Side-chain replacements in a minibinder against a YdhG-like protein

A phenylalanine on a helical stretch, directly after two lysines, is the most distinctive residue of this site on a YdhG-like domain-containing protein from the Terrabacteria group. Strands and loops supply further aromatics, methionines and lysines. All structures and binding effects described here were computed, and confirming them would take experiments.

Target sequence: MAEAAGVVNRDGRTHDSEFRDAISTSPAEVQELAIAVRALVYDVYPDTVEVVWPKQRSIGWGVGPKKFTEQFAYLMTFKKHATLGFYNGGELPDPAGLLPEAGGTQVSGTLSMRSLKVTRHEDLDRPELRELIDAAVRHQTTLVNE

Starting binder, 79 residues: MSKRERRRRMLALALKLLNNYPNMTDEDVLSVIDEMGEIDPDALEQFKEPIEQAGIGAALKVAEFYAPMIRELEEDDEQ

Computed backbone of the complex, before any changes:
């Protein structure tokens, strides 16, 4: 079986063509937000492994390529925002409250994924967001080493 | 079947898993996964390895990922 839907990129600091293609149907303003999110992820964790799923038009970032065991974050783009998701967001320290509860009012005890909407570049200037990404990387690294 | 109908059916199956998992047998879970694969084979193909590696419990992770993604896609189409 060919690699399912994902294209693995271990050289993301110098190669972004799959990422660019995945976001290309979104408005230019949202594409620029997505590019800025990606830059922040690589700034926090330069060894990030990127996987792009062209059919879903989604991106995953991890300490390795495996979606639920090695990735710490994912991205999708929409008409007015980019969604930055965290596979284990409910387990991360989030003192600034950047991550709303999953589904707002849904059963949170069984759901660990959380996300935030990026609508403006200043959303990415918050030091608490950088801290959250760093926490996600450290958390995922711990899980992989267990 | 339309794109909207496929998404609605897929969301219903994902919510079935999320809301009922503690009371489902392995066969019940596999049946839901089979139905999801009939509706959207490409979606389950990208999660194939997690299910093979982590076993049936990974179905909850698939559902947890898929349900909010579908809701966000539907909301975006309405704008």
């Amino acid at each position: 079986m060919a690699e399912a839907a994902g294209v693995v990129n271990r050289d993301g600091r110098t190669h972004d063509s799959e990422f660019r293609d995945a976001i290309s149907t979104s408005p230019a303003e949202v594409q620029e937000l997505a590019i800025a999110v990606r830059a922040l992820v690589y700034d926090v964790y330069p060894d990030t492994v990127e996987v792009v799923w062209p059919k879903q038009r989604s991106i995953g970032w991890g300490v390795g390529p495996k979606k639920f065991t090695e990735q710490f974050a994912y991205l999708m783009t929409f008409k007015k925002h980019a969604t930055l998701g965290f596979y284990n967001g409910g387990e991360l320290p989030d003192p600034a409250g950047l991550l709303p509860e999953a589904g707002g009012t849904q059963v949170s005890g069984t759901l660990s994924m959380r996300s935030l909407k990026v609508t403006r570049h200043e959303d990415l200037d918050r030091p608490e967001l950088r801290e959250l990404i760093d926490a996600a990387v450290r958390h995922q690294t711990t899980l992989v080493n267990e | 079947m339309s794109k909207r109908e496929r998404r609605r059916r897929m969301l219903a199956l994902a919510l079935k898993l999320l809301n009922n998992y503690p009371n489902m047998t392995d066969e019940d879970v596999l049946s839901v996964i089979d139905e999801m694969g009939e509706i959207d084979p490409d979606a389950l193909e990208q999660f194939k390895e997690p299910i093979e590696q982590a076993g049936i419990g990974a179905a909850l992770k698939v559902a947890e990922f898929y349900a909010p993604m579908i809701r966000e896609l539907e909301e975006d189409d309405e704008q």

The binder initially met the target with helices 3 and 4, and its P50, V62 and F65 lay against that phenylalanine, target F68. Each mutant was made from the best design so far, and every replacement was in the binder.

V62→G, in helix 4, was predicted to strengthen binding. Valine had rested against target F68, which glycine only grazed, while binder Y66 gained packing and a hydrogen bond with target Q56. Glycine usually costs helix stability, but removing the branched side chain may have let the helix settle better against the target. G62 was kept.

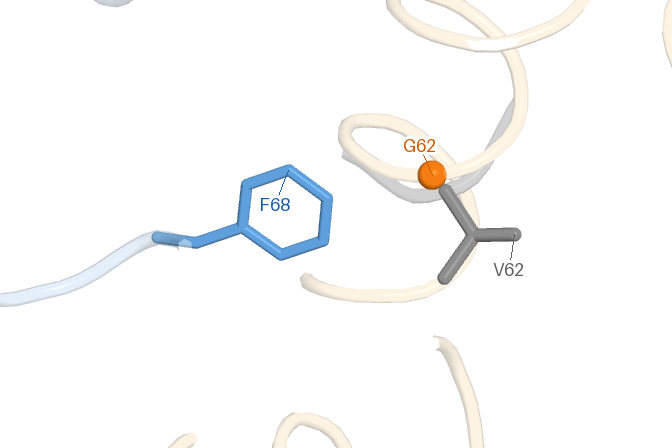
V62→G beside target F68, with the old side chain gray, the new residue orange and the target's residues blue. Dashes in these pictures mark polar contacts in a single prediction; the discussion ignores those that don't recur across predictions.

Q46→E + E74→L ranked far worse. Binder Q46, in helix 3, had touched target W53 and hydrogen-bonded to target K67, whereas E74, in helix 4, had no steady partner. The mutant could not be placed reliably on the target, so neither the mechanism nor the responsible replacement could be identified.

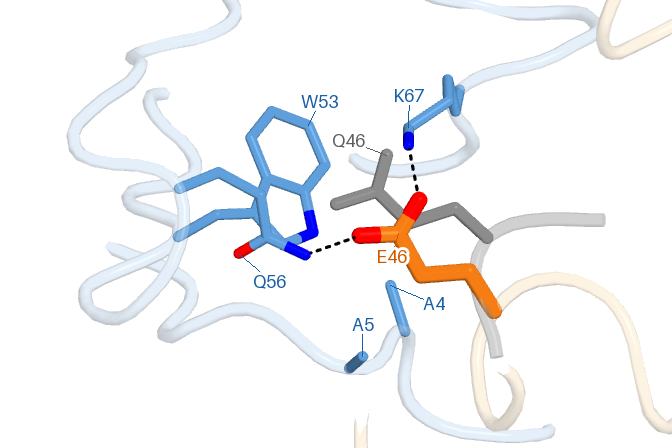
Q46→E with target A4, A5, W53, Q56 and K67.

Shortening an acid in helix 3, E45→D, left the ranking about the same. Its contact moved from target A5 to A4, binder Q46 lost its hydrogen bond to target K67, and binder Y66 let go of target Q56. Those links apparently mattered little here. E45 stayed.

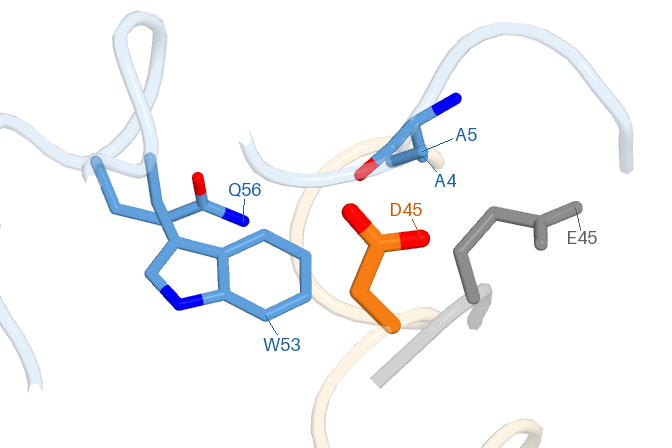
E45→D with target A4, A5, W53 and Q56.

P68→N, in helix 4, was predicted to stabilize the complex. Proline had made no steady contact, and asparagine only brushed target M113. Binder M69 gained packing on target Q56, while binder Y66 lost its hold on that residue and binder E45 left target A5. Proline lacks the backbone NH that a helix uses for hydrogen bonding, so a more regular helix is a plausible explanation. N68 was carried forward with G62.

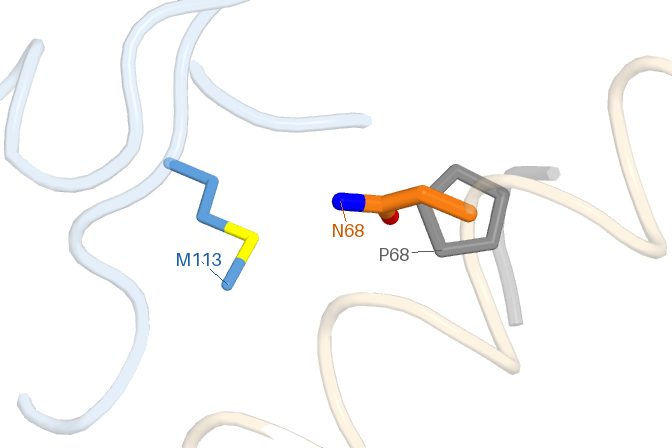
P68→N near target M113.

Q79→D, at the binder's C-terminus, made no real difference to predicted binding. Glutamine had only skimmed target K79 and K80, and aspartate found no steady partner despite its complementary charge, perhaps because a chain end is too mobile. It was not kept.

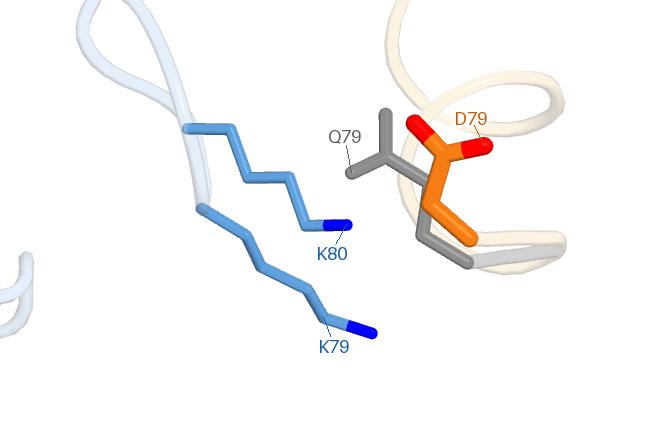
Q79→D near target K79 and K80.

The helix 4 mutant F65→W + E72→V was expected to be a far weaker binder. Binder F65 had nestled among target Q56, K67, F68, Y74, Y87 and M113, and binder E72 had lain against target F78 and T83, hydrogen-bonding to H81 and T83. No trustworthy binding arrangement emerged for the mutant. Tryptophan may have been too large for the aromatic pocket, and valine's side chain cannot form hydrogen bonds, so either or both could have caused the drop.

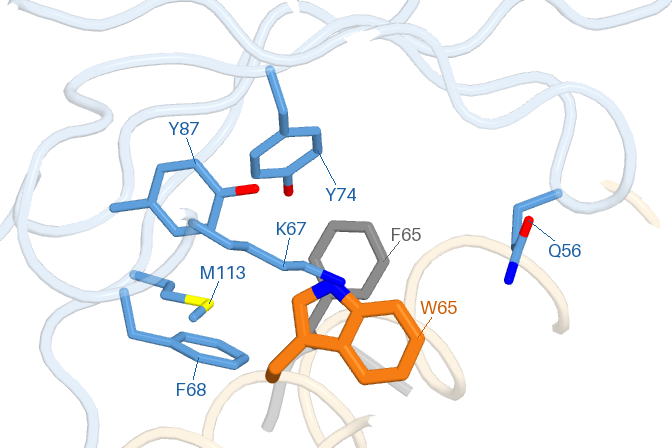
F65→W among target Q56, K67, F68, Y74, Y87 and M113.

F65→D + D76→E, on the same helix, was predicted to impair binding severely. Again the binder's placement was uncertain. Aspartate would put a charge where the ring had been enclosed, which is generally costly. However, binder D76 had also been engaged, touching target F78 and K79 and making backbone-mediated hydrogen bonds with K79, and a longer acid might have disturbed that fit. The loss cannot be assigned to position 65 alone.

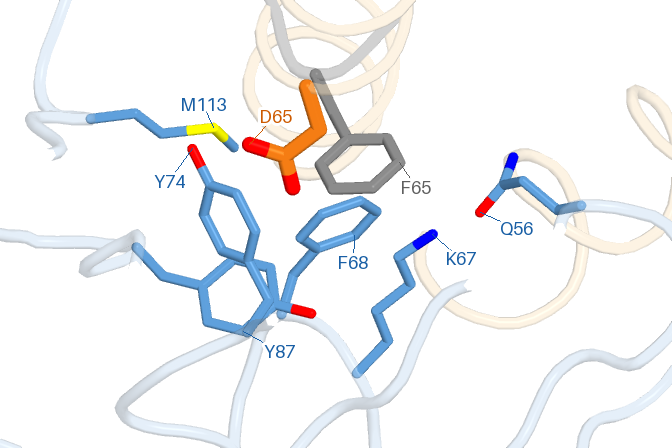
F65→D laid onto the earlier design's pose, with target Q56, K67, F68, Y74, Y87 and M113.

With D28→E + L73→E, the ranking was essentially unchanged. Binder position 28, in helix 2, had no steady contact in either form. In helix 4, leucine had leaned on target F78 and glutamate scarcely reached it, suggesting that this hydrophobic contact was dispensable. Neither replacement was adopted.

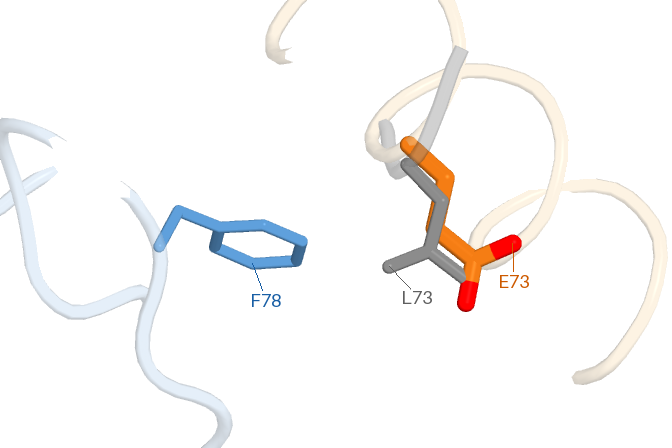
L73→E beside target F78.

Q53→K, in helix 3, ranked level with the best design so far. Glutamine had rested on target K66, and lysine lost that contact, possibly through charge repulsion. Gains elsewhere may have compensated: binder E49 and Q46 packed against target K66 and K67 respectively, and binder Y66 hydrogen-bonded to target Q56. Q53 remained.

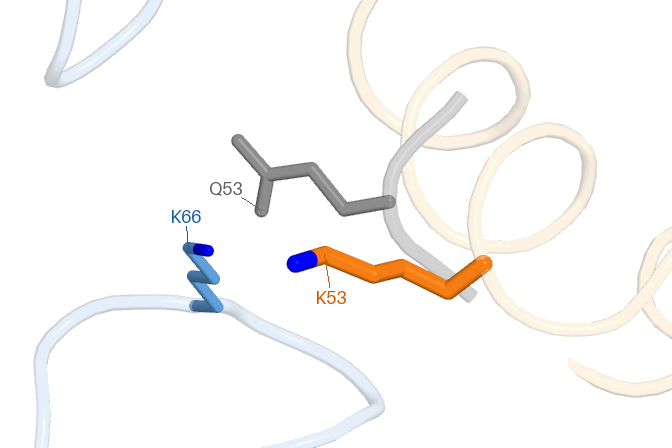
Q53→K near target K66.

M69→E, in helix 4, was predicted to weaken binding. Methionine had spanned target Q56 and M76, but glutamate kept only M76. A flexible, nonpolar side chain probably suits the target's methionine better than a carboxylate, which is costly to shield from water. M69 was retained.

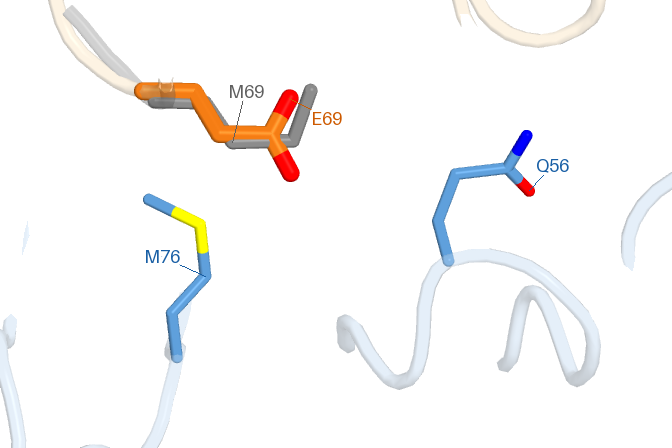
M69→E with target Q56 and M76.

L15→P + E64→Y was predicted to destabilize the complex greatly. Tyrosine, in helix 4, preserved the packing on target L111 and M113 but lost glutamate's hydrogen bonds to the backbone of target S112 and M113. Binder K61 also lost its hydrogen bond to target S112. A carboxylate is well shaped to accept bonds from neighboring backbone NH groups, which may explain the drop. Yet although position 15 had no steady target contact, proline there could have damaged helix 1, and the two effects were not separated.

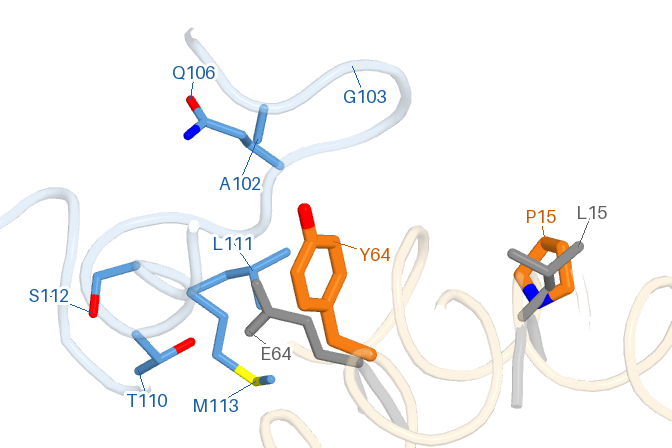
L15→P + E64→Y with target residues including Q106, L111, S112 and M113.

Predicted binding held steady with A58→S, in helix 4. Alanine had made only glancing contact with target F68 and serine made none that lasted, so there was probably little to lose. Serine was not carried forward.

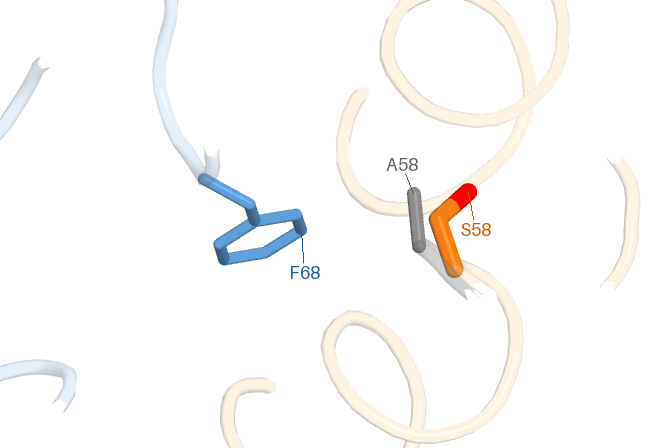
A58→S near target F68.

R71→S, farther along helix 4, ranked about the same. Neither side chain steadily engaged the target. Elsewhere, binder L15 gained packing on target Q106, and binder N19 hydrogen-bonded to the backbone of target Q106 and S108. These extra contacts brought no evident benefit, and R71 stayed.

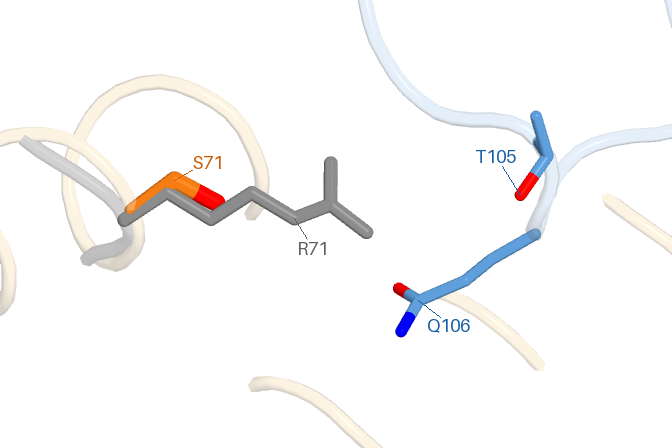
R71→S with target T105 and Q106.

E45→H + Q46→N, in helix 3, was predicted to improve binding. Glutamate had touched only target A4, whereas histidine lay against target A5, W53 and Q56 and hydrogen-bonded to K67. Asparagine gave up glutamine's contact with target W53, kept the hydrogen bond to K67 and added one to Q56. The pair seems to have divided the work well, with a ring against the tryptophan and a short amide serving the polar groups, though neither replacement was tested alone. Both were kept.

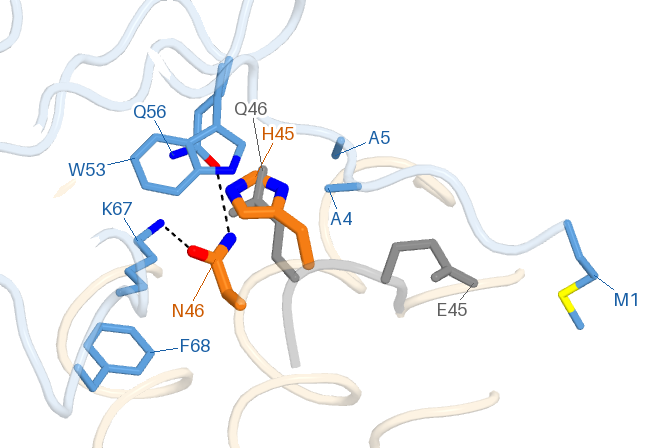
E45→H + Q46→N with target residues including A4, A5, W53, Q56 and K67.

L73→R, in helix 4, had no appreciable effect on the ranking. Arginine traded leucine's packing on target F78 for a hydrogen bond to the backbone of target Q56, and binder L18 picked up target V107. Together with the earlier glutamate, this suggested a position tolerant of either charge. Leucine remained.

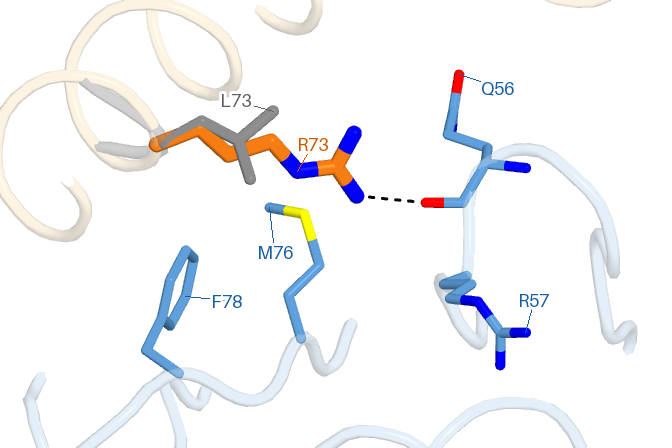
L73→R with target Q56, R57, M76 and F78.

L15→T, in helix 1, was expected to bind about as well as the best design so far. Neither residue had a steady target contact, and the replacement was not kept. Tolerance of threonine did not clear the earlier proline, which is much harder on a helix.

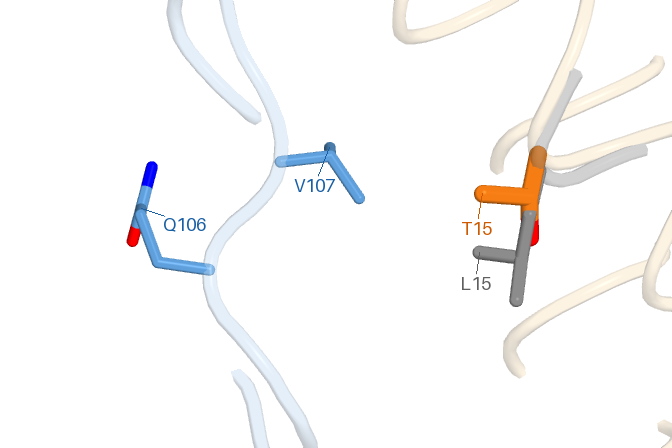
L15→T near target Q106 and V107.

The best design overall carried E45→H + Q46→N + V62→G + P68→N. It ranked far better than the start, and its interface was predicted with confidence.

Final sequence: MSKRERRRRMLALALKLLNNYPNMTDEDVLSVIDEMGEIDPDALHNFKEPIEQAGIGAALKGAEFYANMIRELEEDDEQ

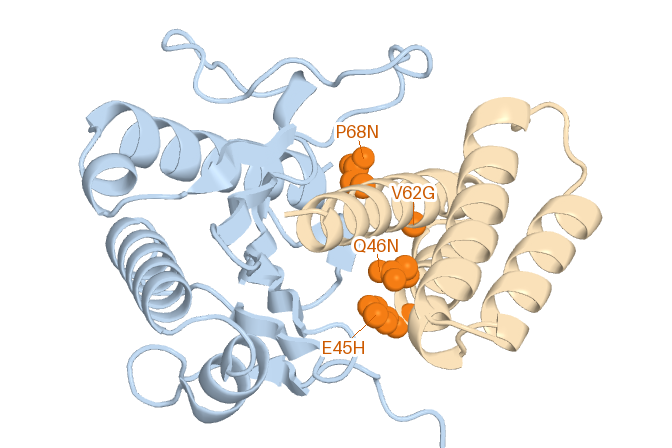
The final complex, with the target pale blue, the binder pale orange and the side chains that differ from the start as orange spheres.

For this target, the predictions favored a binder whose helix 4 carries most of the interface. That meant phenylalanine at 65 among target F68, Y74, Y87 and M113, and methionine rather than an acid at 69 against target M76. Acids at 64, 72 and 76 supplied hydrogen bonds to the target's S112 and M113 backbone, to H81 and T83, and to K79, respectively. Support for those acids and for F65 came from their contacts and from double mutants, so their individual importance remains uncertain. The same helix did better with glycine than valine at 62, and with asparagine than proline at 68. On helix 3, the favored pair was histidine at 45 and asparagine at 46, facing target W53, Q56 and K67.

Binder positions 53, 58, 71, 73 and 79 tolerated the replacements tried, without gain. The predictions argued against an acid at 69 and, less directly, against enlarging or charging 65, removing the hydrogen-bonding acids, putting proline in a helix, or combining glutamate at 46 with leucine at 74.